Client: Which surface of the transcription factor Spi-C does this antibody Fv cover?

Consultant: Mainly the helix at the end of the sequence, plus neighboring strands, loops and helical segments. All structures and binding effects here are computed, and only experiments could confirm them.

Client: The target is: LPSSFPMTGKKIRLFQFLFEMLEDPRMASFISWVKPSAGIFQFSAQNKDELARIWGQFKGNKKVMTYQKLSRALRTYSRTGEITKVKRKLTYQFSLVVLRSL

The starting design is: VH: EVKLVESGGGLVAPGGSLKLSCAASGFTISTYLMSWVRQTPEKRLEWVAYISGYSGETYYPDTVKGRFTISRDNAKNTLYLQMSSLKSEDTAIYYCIRIDRNTDYWGQGTTLTVSS VL: DVLMTQTPLSLPVSLGDQASISCRSSQTLKFLGGKALLEWYLQKPGQSPKLLIYRASNRASGVPDRFSGSGSGTDFTLKISRVEAEDLGVYYCFQLDIVPFTFGGGTKLEIK

Co-folded model of the target and the binder:
């Protein structure tokens, strides 16, 4: 996993984690940019459950995170406008505020 | 090459309406976050509207909310700003903008003058 | 609304000088407890504005490294290490941390 995630005293947000994974070439088998200029990215169908597990560990969950739970979190962000679902398999887009925060 | 060309500006009486267009080329408009920003005669810049990419959600400051509507026609690859109940303080150059992660693209602007 | 105050209003320089432009916000800018969503734009004569800096200190694509941004909270600074003729124009700061998003009033960088 990337070593750029200092977790001392601060909760990391899901969009920050996803961006760090997207910018790490070692994580390309889990998640990749579709159109980085527009903030559009896609999860790997084969490896999405392992990515969810990694996210759960970074967040500090006592229980193993599943992609099903990760996707529920993504739908919550869609309601708040931070990350929205694109009409393509496993594909999402960062909002303006999030895109410029990255 | 990304290109944005605004049009539809002109002279309008207070209380009037006008629709601005922004023709986009070199990219698919529905993919990107788009915005309108205006520049007053005093050279102040003011954010006017945003529309998100695929979701198409729209956002406005209170100064224009209820009077202005940002929209797009994906088939024509064109962004719009519908303006109504125009006031003298709406006089400005209106810029169409595509927002990228680490840059942006601005059109040349189109001028609205609200005067009696 | 967040008021963005820029100083100076006009900054005369000689080519090759260092230039420093200040932007102060009326409220603390701290997106999600992190760095402020504070941007700098340059509008050259006869042109549309162009993004120089986002997230207070990140240079936009294609922007020379003589441009640097810094600051946090309410106080932000744009520095140009060696002014070139192409840098002349009006500089604006912009915050997108707190709705409505607002610009500063501008600082004109011009030749002495």
């Amino acid at each position: 996993l990337p070593s750029s995630f200092p977790m001392t005293g601060k909760k990391i947000r899901l969009f920050q984690f996803l961006f760090e994974m997207l910018e790490d070439p070692r994580m390309a088998s889990f998640i990749s940019w579709v159109k980085p200029s527009a903030g559009i990215f896609q999860f790997s169908a084969q490896n999405k459950d392992e990515l969810a597990r990694i996210w759960g560990q970074f967040k500090g969950n006592k229980k193993v995170m599943t992609y099903q739970k990760l996707s529920r979190a993504l739908r919550t962000y869609s309601r708040t406008g931070e990350i929205t679902k694109v009409k393509r398999k496993l594909t999402y887009q960062f909002s303006l505020v999030v895109l410029r925060s990255l | 090459e990304v290109k944005l060309v605004e049009s539809g500006g002109g002279l309008v009486a207070p209380g009037g309406s006008l629709k601005l267009s922004c023709a986009a080329s070199g990219f698919t408009i529905s993919t990107y976050l788009m915005s309108w920003v205006r520049q007053t005669p005093e050279k102040r810049l003011e954010w006017v509207a945003y529309i998100s990419g695929y979701s198409g959600e729209t956002y406005y400051p209170d100064t224009v909310k209820g009077r202005f509507t940002i929209s797009r026609d994906n088939a024509k690859n064109t962004l719009y700003l519908q303006m109504s109940s125009l006031k003298s303080e709406d006089t400005a150059i209106y810029y169409c903008i595509r927002i990228d992660r680490n840059t942006d693209y601005w059109g040349q602007g189109t001028t609205l003058t609200v005067s009696s | 609304d967040v008021l963005m105050t820029q100083t100076p209003l006009s900054l005369p320089v000689s080519l090759g000088d260092q230039a420093s432009i200040s932007c102060r916000s009326s409220q603390t800018l701290k997106f999600l407890g992190g760095k402020a969503l504070l941007e700098w734009y340059l509008q050259k004569p006869g042109q549309s504005p162009k993004l120089l800096i986002y997230r207070a200190s990140n240079r936009a694509s294609g922007v020379p490294d003589r441009f640097s941004g810094s600051g946090s909270g309410t106080d932000f600074t744009l520095k140009i290490s060696r002014v070139e003729a192409e840098d002349l124009g009006v500089y604006y700061c912009f915050q997108l941390d707190i709705v409505p998003f607002t610009f500063g009033g501008g600082t004109k960088l011009e030749i002495k």

Consultant: Numbering is sequential along each chain. HC and LC mark the binder's heavy and light chains; unmarked residues are the target's. Each step is compared with the running best.

Client: What about LC E39V? That CDR-L1 glutamate forms a salt bridge with R100.

Consultant: It is predicted to destabilize the complex greatly, and no reliable pose emerges. Valine probably leaves the arginine's charge uncompensated.

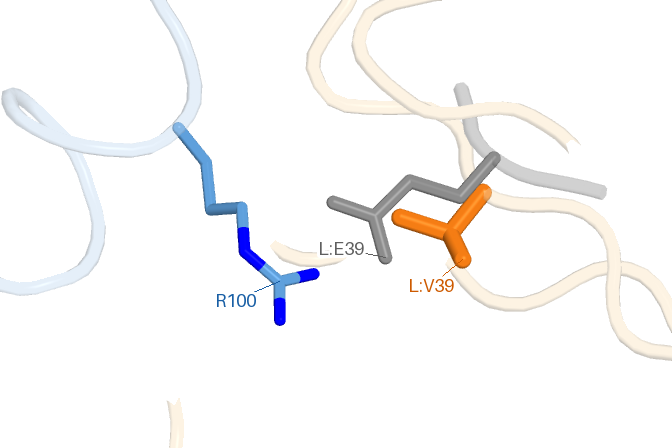
LC E39V beside R100, with the old side chain gray, the new one orange and the target blue. In every panel, a dashed line is a polar contact in that particular model; the description keeps to bonds found in a majority of the models.

Client: And HC L33V + HC S55R + HC R98N? The originals respectively contact L96, contact T84 and graze S37.

Consultant: Predicted affinity is lower. HC V33 keeps L96, HC R55 adds hydrogen bonds to S78, and HC N98 has no lasting contact. LC R55 loses its bond to L102, but no single change can be blamed.

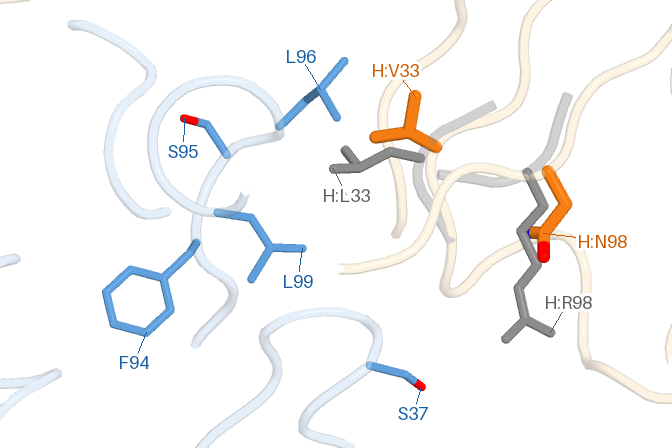
HC L33V + HC R98N near S37 and L96.

Client: HC S52Q? This CDR-H2 serine makes no consistent contact.

Consultant: It is predicted to stabilize the complex and joins the running best. Glutamine hydrogen-bonds to the F94 backbone and rests against S95, apparently spanning a gap too wide for serine.

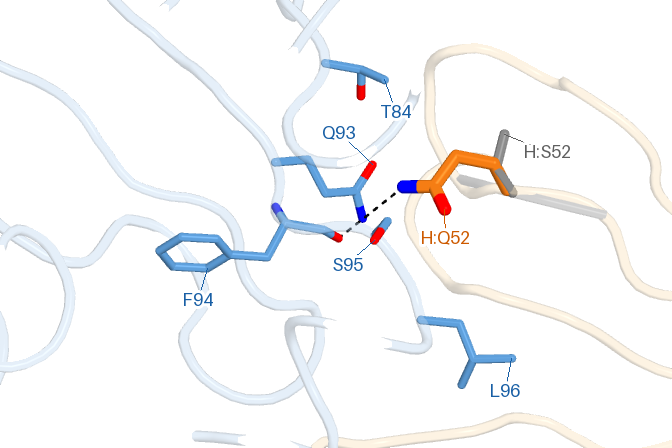
HC S52Q near F94 and S95.

Client: HC Y32F + HC Y59F + LC L96V? HC Y32 lies against K35, S37 and A38, hydrogen-bonding to S37. HC Y59 brushes G81, and LC L96 contacts L96 and R100.

Consultant: The set is predicted to be very harmful, with no dependable pose. Losing the hydroxyl that meets S37 could matter, as could shortening the leucine.

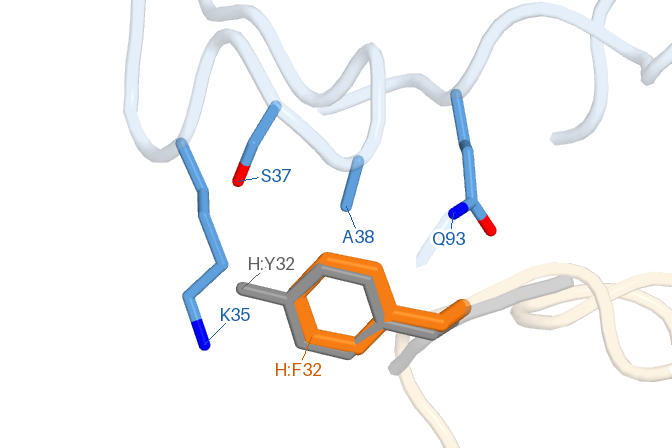
HC Y32F near K35, S37 and A38, with the designs superimposed.

Client: HC T31S + LC Y54R? The CDR-H1 threonine's backbone bonds to Q93, and the framework tyrosine leans on R100.

Consultant: Predicted affinity is higher, so both are carried forward. Serine keeps Q93 and adds a hydrogen bond to K35, while arginine bonds to the R100 backbone. Either new polar contact may contribute.

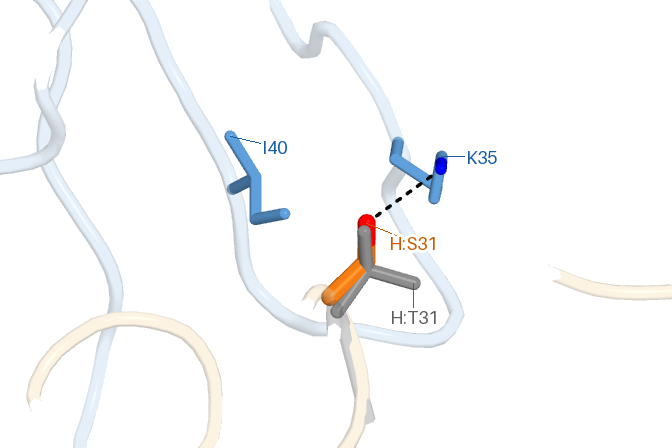
HC T31S beside K35 and I40.

Client: HC Y54Q + HC D100N + LC L96K? HC Y54 covers I40 and V86, and HC D100 touches S37; their backbones bond to Q93 and R100 respectively. LC L96 meets L96 and R100.

Consultant: These are predicted to destabilize the complex severely, leaving its arrangement uncertain. Removing an acid and adding lysine near R100 may cause repulsion, and an aromatic ring also disappears.

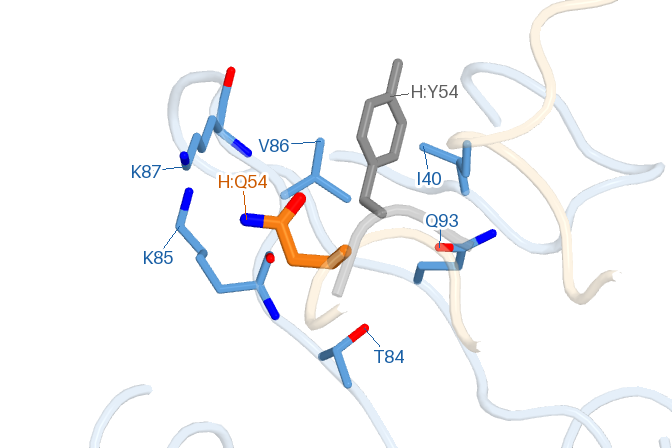
HC Y54Q near I40, V86 and Q93, with the designs superimposed.

Client: HC Y50F + LC R55P + LC L96H? HC Y50 and LC L96 both contact L96, the latter also R100, while LC R55 bonds to the S101 backbone.

Consultant: Predicted affinity is much lower. The binder shifts, and the new residues only skim P25, R26, S29 and N47. Proline cannot donate arginine's hydrogen bond, which is one possible cause.

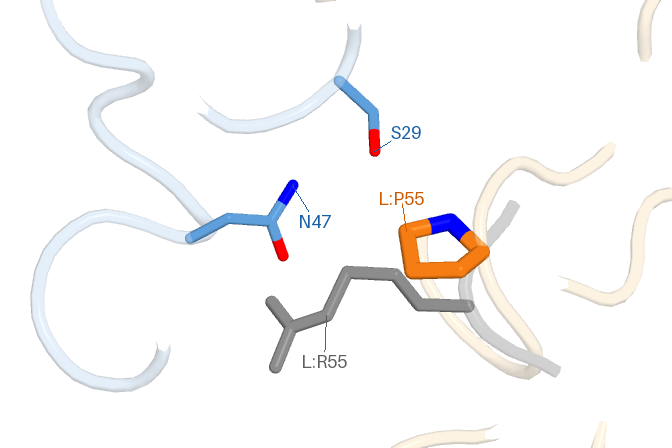
LC R55P with S29 and N47, the designs superimposed.

Client: HC S31T + HC Y54F + LC R54Y? Those positions currently engage K35 and Q93; I40, V86 and Q93; and the R100 backbone.

Consultant: The combination is predicted to be harmful. Phenylalanine preserves tyrosine's contacts, but the bonds to K35 and the R100 backbone vanish, making the two reversions likelier suspects.

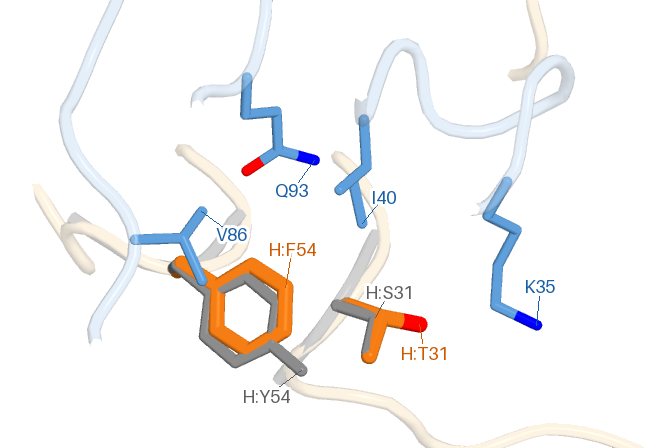
HC Y54F + HC S31T near K35, I40, V86 and Q93.

Client: HC S30R, where serine has no regular target partner?

Consultant: It is predicted to be harmless, without benefit, and is not kept. Arginine finds no partner either.

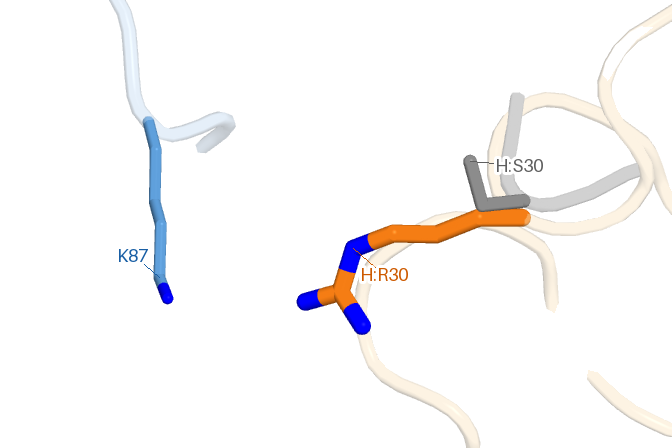
HC S30R with K87.

Client: HC S31T + HC R101Y? The serine bonds to K35 and Q93. The CDR-H3 arginine rests on F19 and L99, and bonds to S37, R100 and L102.

Consultant: Predicted affinity is lower. Threonine retains both bonds this time. Tyrosine keeps S37 and L99 and touches L102, but loses F19 and the bonds to R100 and L102, plausibly explaining the drop.

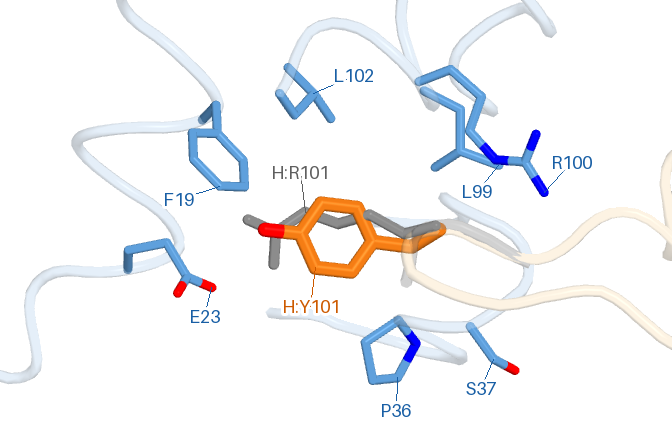
HC R101Y among F19, S37, L99, R100 and L102.

Client: HC S31D + HC T103D + LC R54Y? HC S31 bonds to K35 and Q93, and the other two to R100.

Consultant: They are predicted to destabilize the complex. HC D31 gains a salt bridge with K35 and HC D103 keeps its backbone bond, but LC Y54 hardly reaches R100. Both setbacks containing LC R54Y suggest that arginine is useful there.

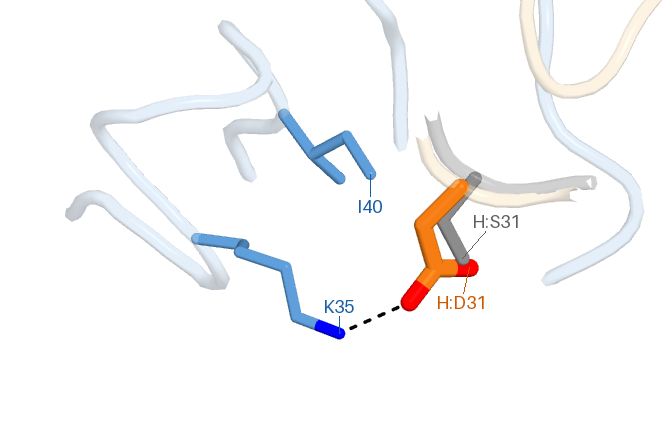
HC S31D beside K35 and I40.

Client: What about HC R101Y alone, replacing the arginine that spans F19, S37, L99, R100 and L102?

Consultant: It is predicted to be very harmful. The same contacts disappear as before, suggesting that a rigid ring cannot match arginine's reach and hydrogen bonding. The contacts don't explain why adding HC S31T softens the loss.

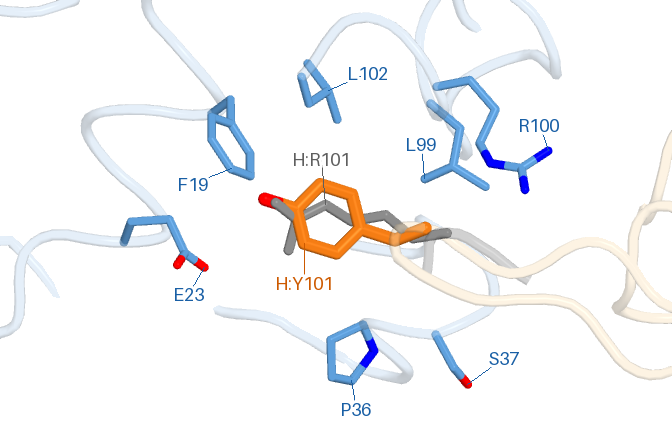
HC R101Y with F19, L99, R100 and L102.

Client: And HC R101Y + HC D104H? Besides that arginine, this replaces an aspartate salt-bridged to R100.

Consultant: Predicted affinity is far lower. The binder sits differently, with tyrosine against S29, S32 and S44 and histidine unengaged. Losing the salt bridge may help dislodge it.

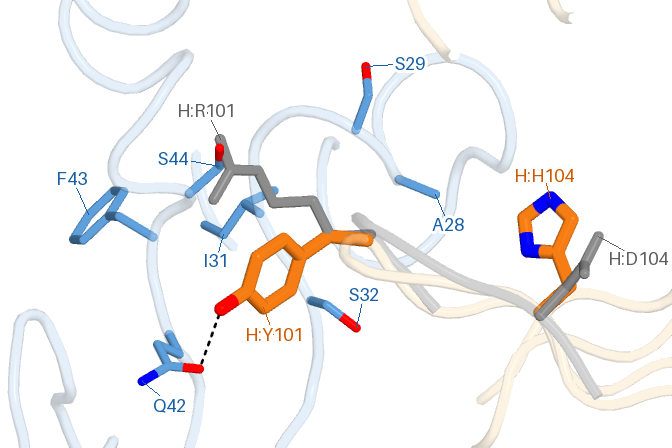
HC R101Y + HC D104H with S29, S32 and S44, the designs superimposed.

Client: HC S55K + HC D100E? The serine touches T84, and the aspartate engages S37 and R100.

Consultant: Predicted affinity is essentially unchanged, so the running best stands. Lysine loses T84, suggesting that contact is dispensable, while glutamate preserves the charge and both contacts.

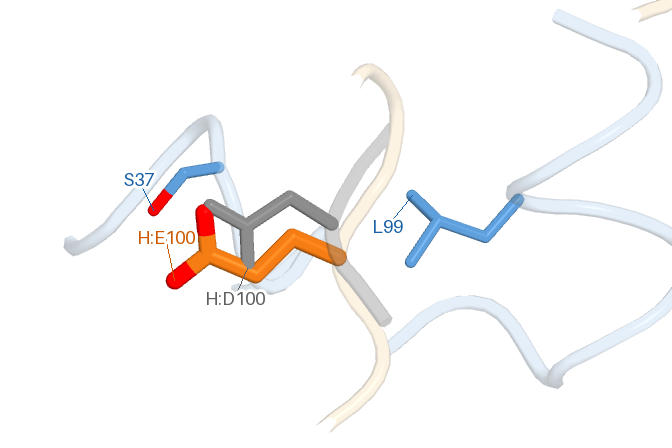
HC D100E near S37 and L99.

Client: HC Y32I + HC D100S + LC L96I? The first two contact S37, the tyrosine also K35 and A38, the aspartate also R100. The leucine meets L96 and R100.

Consultant: They are predicted to destabilize the complex greatly. Both HC positions lose S37, as does the HC R101 backbone, and LC I96 keeps only R100. The weakened hold around S37 is a plausible cause.

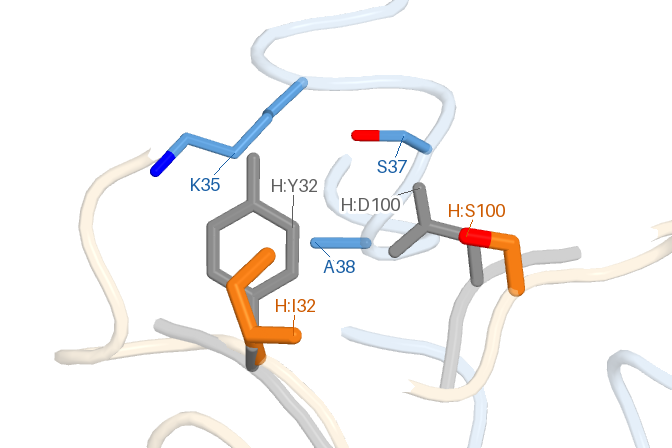
HC D100S + HC Y32I near K35, S37 and A38.

Client: HC S31D + HC Y54H + LC F101W? The serine bonds to K35 and Q93, the tyrosine engages I40, V86 and Q93, and the CDR-L3 phenylalanine covers L96 and V97.

Consultant: The set is predicted to be helpful and becomes the running best. Aspartate salt-bridges K35 and contacts I40, histidine keeps V86 and Q93, and tryptophan covers the same hydrophobic pair. HC Q52 also gains a bond to T84. Charge pairing and a larger ring may both help, though HC S31D also appears in an earlier setback.

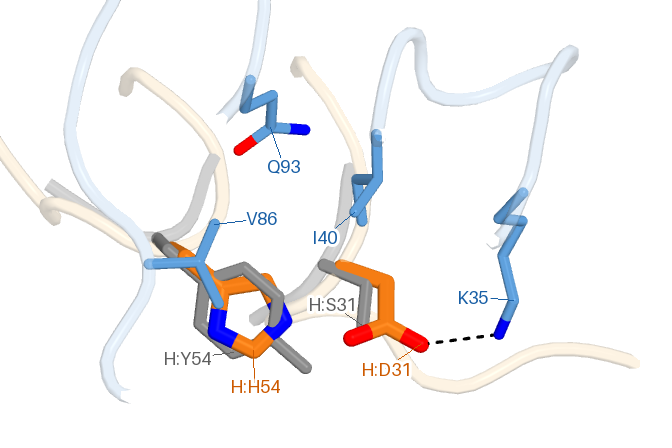
HC S31D + HC Y54H near K35, I40, V86 and Q93.

Client: HC I99L + HC T103D? In CDR-H3, the isoleucine contacts L96 and the threonine's backbone bonds to R100.

Consultant: The pair is predicted to be harmless but no improvement, and is left out. Both contacts persist, while gains and losses elsewhere seem to cancel.

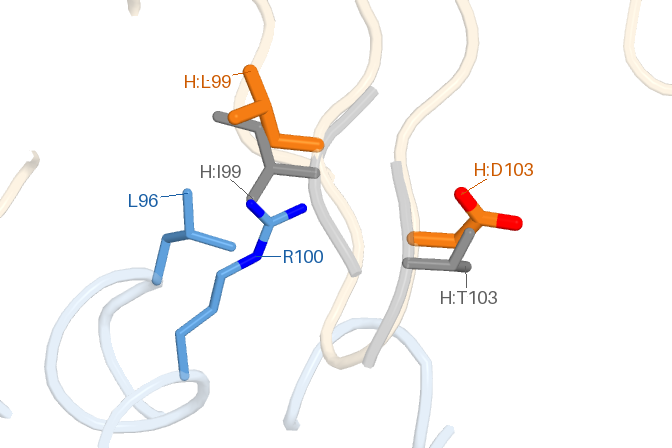
HC I99L + HC T103D beside L96 and R100.

Client: Which design is best overall?

Consultant: The one carrying HC T31D + HC S52Q + HC Y54H + LC Y54R + LC F101W. Its modelled interface is confident, and its predicted affinity is far higher than the start's.

Its sequence is: VH: EVKLVESGGGLVAPGGSLKLSCAASGFTISDYLMSWVRQTPEKRLEWVAYIQGHSGETYYPDTVKGRFTISRDNAKNTLYLQMSSLKSEDTAIYYCIRIDRNTDYWGQGTTLTVSS VL: DVLMTQTPLSLPVSLGDQASISCRSSQTLKFLGGKALLEWYLQKPGQSPKLLIRRASNRASGVPDRFSGSGSGTDFTLKISRVEAEDLGVYYCFQLDIVPWTFGGGTKLEIK

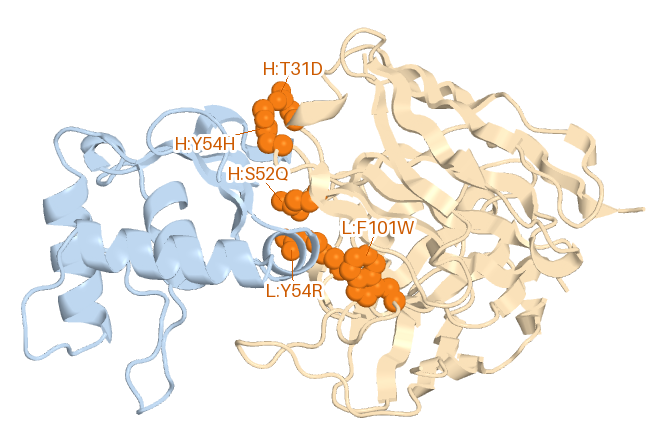
The final complex, with the target pale blue, the binder pale orange and side chains differing from the start as orange spheres.

Client: What does this target want from a binder?

Consultant: The predictions favor acids around R100, at LC 39 and HC 104, and arginines reaching the terminal backbone from HC 101, LC 54 and LC 55. They favor hydrophobic cover for L96 and V97, including LC L96 and an aromatic at LC 101. Along the strands, they favor glutamine at HC 52 and, less certainly, tyrosine at HC 32, a ring at HC 54 and a small polar or acidic residue at HC 31.

The clearest changes to avoid are LC E39V and HC R101Y, each predicted to be very harmful alone. Every step replacing HC Y32 or LC L96 also has much lower predicted affinity, though always alongside other changes.